Scientist: The target is a lysozyme, with this sequence: MIDIEQLKADLRRDEGTRAKPYRDTVGKLTIGVGRNLDDVGLVPGEIELLLSNDTHTVVAALNQHCPWWVELPEPQGRALANMCFNLGVTRLLGFKKMLAALEARQFHTAADEALDSKWARQVKGRATRIAALYRTT

The starting binder is a nanobody: QVKLEESGGGLVQAGGSLRLSCAASGSLSSLLYVGWFRQAPGKEREFVADIFTDDSSTYYADSVKGRFTIYRDNYKNTVYLQMNSLKPEDTAVYYCNALDLSSFRAYWGQGTQVTVSS

Predicted complex (target, then binder):
């Protein structure tokens, strides 16, 4: 029967390996080794792998840039991680007043600062839920 | 409740190596990650490295990439930090840190001193 490792090698050669999306020869959005995102997309196991990787990245970024966050209560820590996931760490670090309030455990102030932002106007309900987590007693 | 015990600190000349150990009182699989932070006198605590327990993925601060390696031994419930090419700037108290999946609490060791002489 077939040599699976040789098949993989042949497919990497023939399809290429692409970390960023591209349009294939018929215009289908494609990534990786010929994965058709338009018609195939991702399966549940792949979705969980991406979420796990992205969650690890967020935790590591917060450990690096906001090390005080590890001592936050669970609701406030989860809210901060959610914001970091959504914004990326670079944009999150621009929330200077909010971050200072979180570090000082001034959680109602942190919620107010999160809501007083262009980000909050763009994400609407998500910002409301995150602010509620910051205010959790 | 998780207890973390660091060991392996000491005095070493610049360019030298040390290996820190963090022994956990329970299974590593109950933790989201085990990692290392450090604090030099007069400075804020800073992240060094962590390893995630579900897939062993690792992350490093830029200042230590390529010189430090974090890894684990599940049998011993121990996480190691191999520190090579040490610099005086690496002088600090090194703290083991873990986040417990069941309580969502951070746990800290008591710290181990690393001193790198020039």

How does it sit on the target?

Colleague: It lies against a helical surface. All structures and outcomes here are computed predictions, with no experiment behind them. Numbering runs sequentially along each chain, with no antibody scheme.

In the binder's CDR2, F52 rests on target H56 and V59, and Y59 on target H56, T57 and A60. Binder D54 and S57 hydrogen-bond to H56. Target N63 takes hydrogen bonds from binder D50 and from Y33 in CDR1, which also touches V59. Framework F37 and F47 cover target N63, Q64 and P67. Further along, binder A106 and W108 meet target V70, W108 hydrogen-bonds to E71, and binder F104 lies against E74.

Scientist: Take D55P with Y59R, both in CDR2. Binder D55 only grazes target S52, N53 and H56, while Y59 covers H56, T57 and A60. Is this variant predicted to improve on the parent, our best design so far?

Colleague: No, the prediction is a large regression, with no reliable pose. Arginine may be a poor substitute for a flat ring on the helix, and proline may distort the loop. Either swap could be responsible.

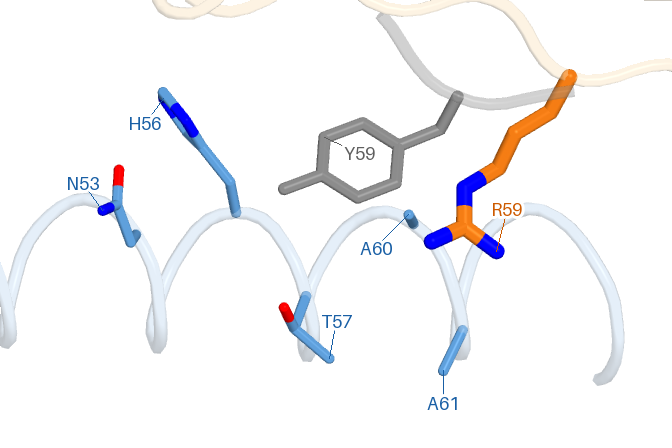
Y59R near target N53, H56, T57, A60 and A61, with the old side chain in gray, the new one in orange and target residues in blue. Dashes in these pictures mark polar contacts in a single prediction; the discussion ignores those that don't recur across predictions.

Scientist: At the same two positions, how do D55Y and Y59T change predicted binding?

Colleague: They erode it severely, and no convincing pose emerges. Threonine is probably too short to cover what Y59 covers, though the bulky tyrosine at 55 could also interfere.

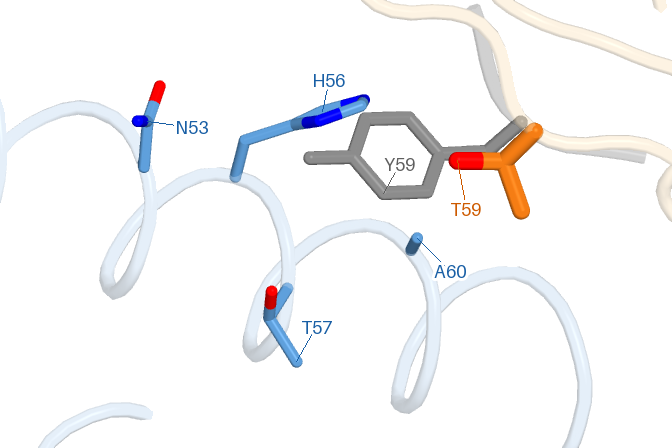
Y59T beside target N53, H56, T57 and A60.

Scientist: Now combine D50L, F52S, S57H and Y59T. The parent's D50 and S57 hydrogen-bond to target N63 and H56, and its two rings flank H56. Does the modelled variant hold on as well as before?

Colleague: No, it is predicted to hold on far less well, and its placement is uncertain. Losing two rings while replacing two hydrogen-bonding side chains plausibly dismantles the CDR2 face, but no single swap can be blamed.

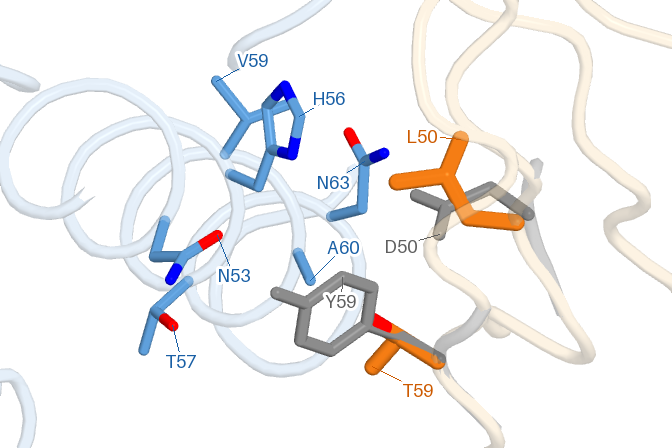
Y59T and D50L near target H56, T57, V59, A60 and N63, with the variant overlaid on the parent's pose.

Scientist: What about F52L, D55R, Y59D and F104L? That changes the same two rings, the lightly touching D55, and the CDR3 ring on target E74. Should I expect a boost?

Colleague: No, expect a steep decline, again without a trustworthy pose. Leucine keeps the greasiness of phenylalanine but loses its flat face, and aspartate puts a charge where Y59 meets target A60. Those are possible costs, and this variant cannot separate them.

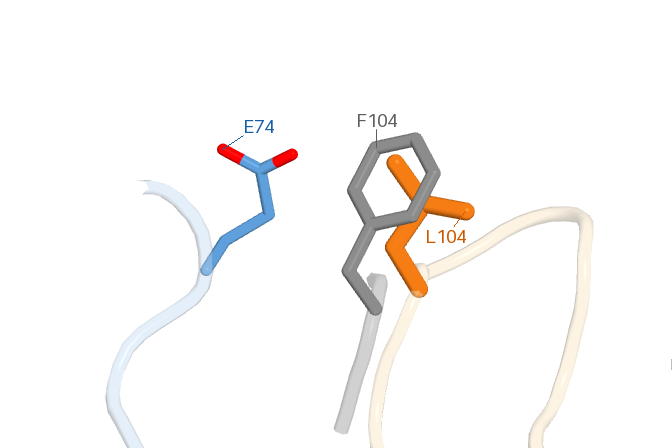
F104L near target E74, with the variant overlaid on the parent's pose.

Scientist: Binder Y33 touches target V59 and hydrogen-bonds to N63. Would Y33V alone be worth keeping?

Colleague: No, predicted binding falls sharply and the pose becomes unreliable. Valine is short and has no hydroxyl, so it probably cannot fill the space the tyrosine occupies. The parent is still the starting design.

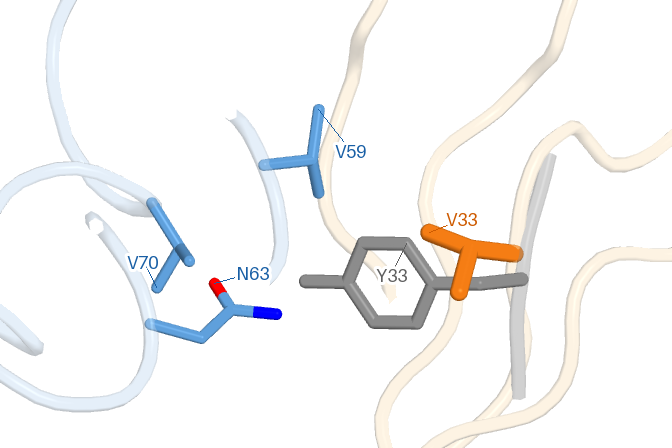
Y33V with target V59, N63 and V70.

Scientist: Back in CDR3, F104 lies against target E74. Is F104P an improvement?

Colleague: No, predicted binding is neither better nor worse. Proline still touches E74, which suggests that this contact does not need a large aromatic ring. The swap is not carried forward.

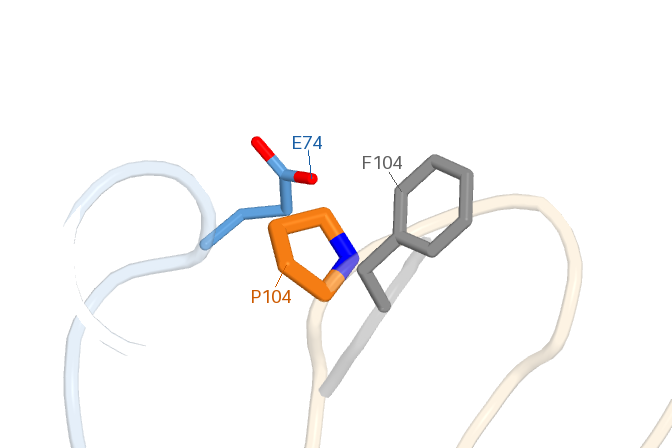
F104P next to target E74.

Scientist: And how does F104H, facing that same glutamate, change things?

Colleague: It boosts predicted binding, so this variant becomes the parent. H104 stays against target E74, and a polar ring may suit an acidic neighbor better than phenylalanine or proline does. The contacts alone don't explain the gain, though. No new bond appears, and binder Y33 loses its hydrogen bond to target N63.

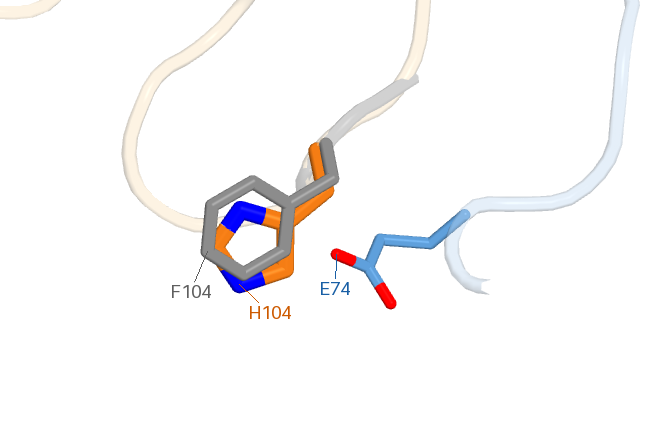
F104H next to target E74.

Scientist: That leaves Y33 resting on target V59. With Y33M, does the binder hold on as well?

Colleague: No, it is predicted to hold on less well, so we keep the tyrosine. Methionine gives up V59 and only brushes target N63. Together with the valine result, that suggests hydrophobic character is not enough here and a broad, rigid ring fits better.

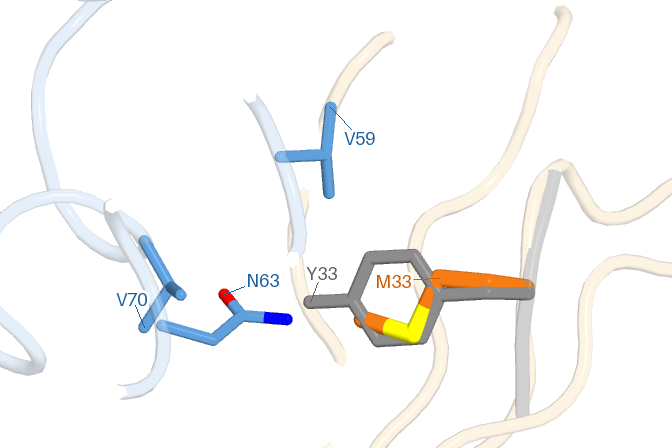
Y33M with target V59, N63 and V70.

Scientist: Consider Y33F with A106S. Binder Y33 touches target V59, and A106 in CDR3 touches V70. Should I expect a boost?

Colleague: Yes, a boost is predicted, and both swaps enter the parent. F33 lies against target V59 and N63. S106 keeps the contact with V70 and adds a hydrogen bond to its backbone, while binder W108 loses its bond to target E71. The tyrosine hydroxyl looks dispensable, and serine offers a polar group with little added bulk, but we can't tell which swap supplies the gain.

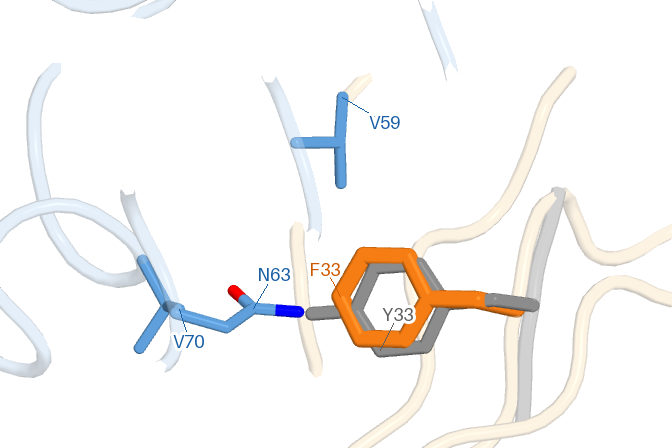
Y33F with target V59, N63 and V70.

Scientist: Binder L32 in CDR1 just reaches target V59, and D54 hydrogen-bonds to H56. Would L32V with D54K be worth adopting?

Colleague: No, computed binding declines greatly, with no dependable pose. Lysine reverses the charge and cannot accept a hydrogen bond from histidine as aspartate can. That makes it a reasonable suspect, although shortening residue 32 may also matter.

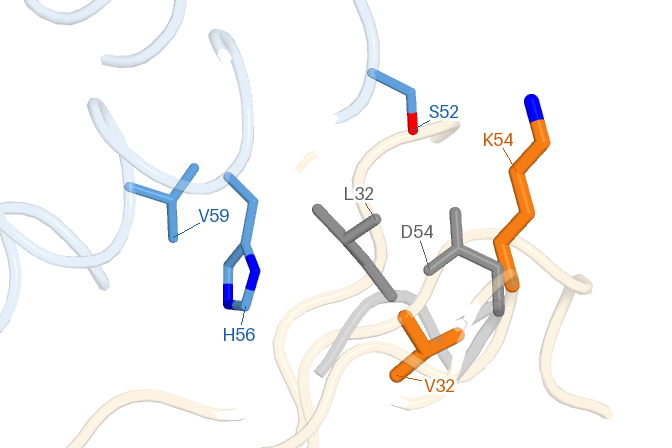
D54K and L32V near target S52, H56 and V59.

Scientist: Take L32Y, F33Y, S56D and S103T together. L32 grazes target V59, F33 touches V59 and N63, and neither binder serine makes a lasting contact. Is that an improvement?

Colleague: Yes, a predicted improvement, and all four pass into the parent. Y32 now lies against target H56 and V59, while the restored Y33 touches V59 but not N63. Binder D56 and T103 still make no lasting contact. Elsewhere, binder F52 reaches target A60, and D54 adds a hydrogen bond to S52. Binder D55 loses a hydrogen bond it has to H56 in the previous parent, and H104 leaves E74.

The extra ring on the helix is an appealing explanation, but nothing isolates it from the other swaps.

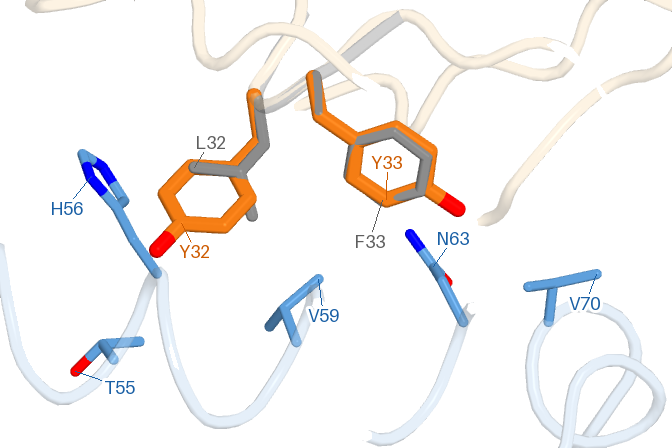
F33Y and L32Y with target T55, H56, V59, N63 and V70.

Scientist: Binder F52 now covers target H56, V59 and A60. What does F52N do to binding?

Colleague: It badly erodes predicted binding, leaving no credible pose. Since this swap stands alone, it points directly at position 52. A small polar amide is probably a poor cover for the nonpolar valine and alanine.

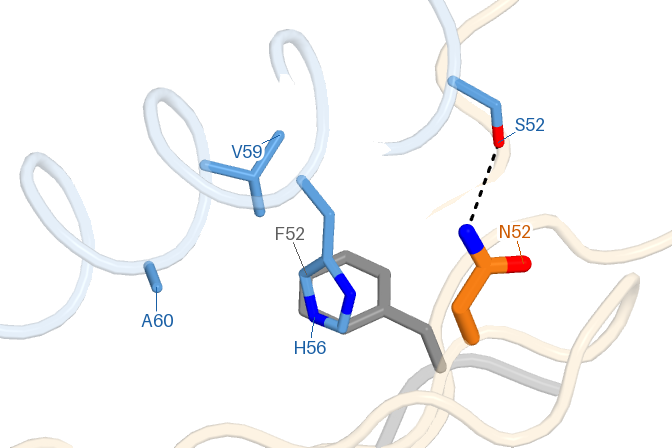
F52N near target S52, H56, V59 and A60.

Scientist: Next come D50N, D55L, S57Y and N97Y. Binder D50 and S57 hydrogen-bond to target N63 and H56. D55 skims N53 and H56, and N97 in CDR3 skims V70. Does this variant hold on as well as the parent?

Colleague: No, the predicted hold is far weaker and the pose is unresolved. The two tyrosines may crowd places that held smaller polar residues, and asparagine at 50 may bond differently from aspartate. The cause could lie with any of the swaps.

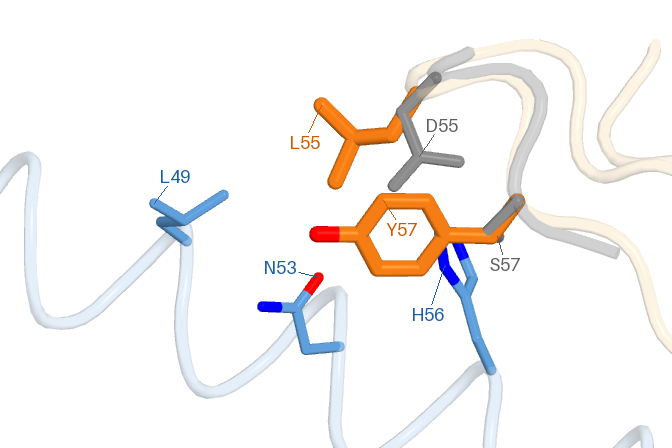
D55L and S57Y near target L49, N53 and H56.

Scientist: Return to binder F52, over target H56, V59 and A60. Should I expect F52Y to boost binding?

Colleague: No, expect essentially no change, so the parent keeps phenylalanine. Tyrosine holds the same contacts and adds a hydrogen bond to the backbone of target A60. That bond may only repay the cost of taking the hydroxyl out of water. Set beside F52N, this suggests the ring is what counts.

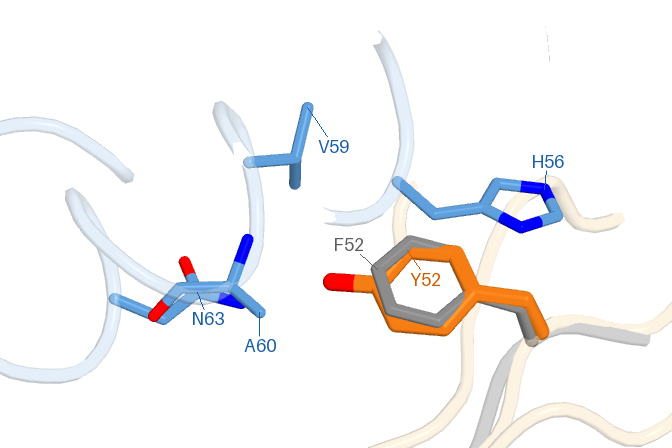
F52Y with target H56, V59, A60 and N63.

Scientist: Binder Y59 still spans target H56, T57 and A60. Would Y59K on its own be worth keeping?

Colleague: No, predicted binding drops a long way. Lysine makes only glancing contact with T57, and the binder shifts. Its Y33 moves from target V59 to A60, and F37 comes off N63 and P67. New hydrogen bonds from binder D55 to target S52 and from binder N97 to target N63 do not compensate. The Y59 ring seems to help seat the whole binder, which fits the earlier declines in variants carrying arginine, threonine or aspartate there.

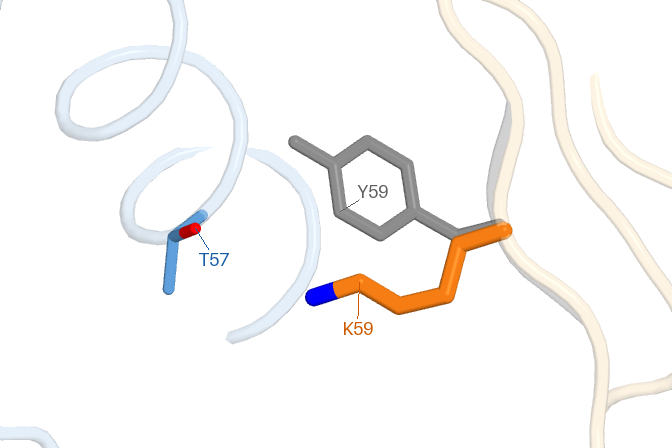
Y59K near target T57, with the parent overlaid on the variant's pose.

Scientist: Which design comes out best overall?

Colleague: The current parent, with this sequence: QVKLEESGGGLVQAGGSLRLSCAASGSLSSLYYVGWFRQAPGKEREFVADIFTDDDSTYYADSVKGRFTIYRDNYKNTVYLQMNSLKPEDTAVYYCNALDLSTHRSYWGQGTQVTVSS

It differs from the start by L32Y, S56D, S103T, F104H and A106S, with position 33 back at tyrosine. Its predicted binding is far better than the starting design's, and its interface is modelled with confidence.

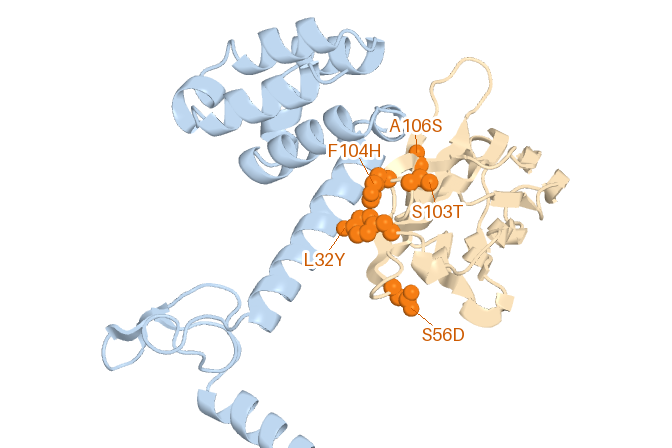
The final complex, with the target in pale blue, the binder in pale orange and side chains that differ from the start as orange spheres.

Scientist: So what does this target want from a binder?

Colleague: The predictions favor aromatic rings along the helix that carries target H56, V59 and A60. The clearest evidence is at binder positions 33 and 52, which accept tyrosine or phenylalanine, and at 59, where no replacement tried matches tyrosine. Y32 extends that cover, though its own contribution is uncertain.

Around the rings, the favored design keeps small polar partners: binder D50 for target N63, D54 for S52 and H56, S57 for H56, and S106 for the V70 backbone. None of these is tested alone. Framework F37, F47 and W108 cover the target from N63 to V70 and are never varied. Position 104 is more tolerant, with histidine preferred even though it ends up away from E74. Binder E44 sits near the like-charged target E103, an untested possible drawback.

Above all, the predictions argue against trading the central rings for short, flexible or charged side chains, and against counting on an extra hydrogen bond to make up for lost packing.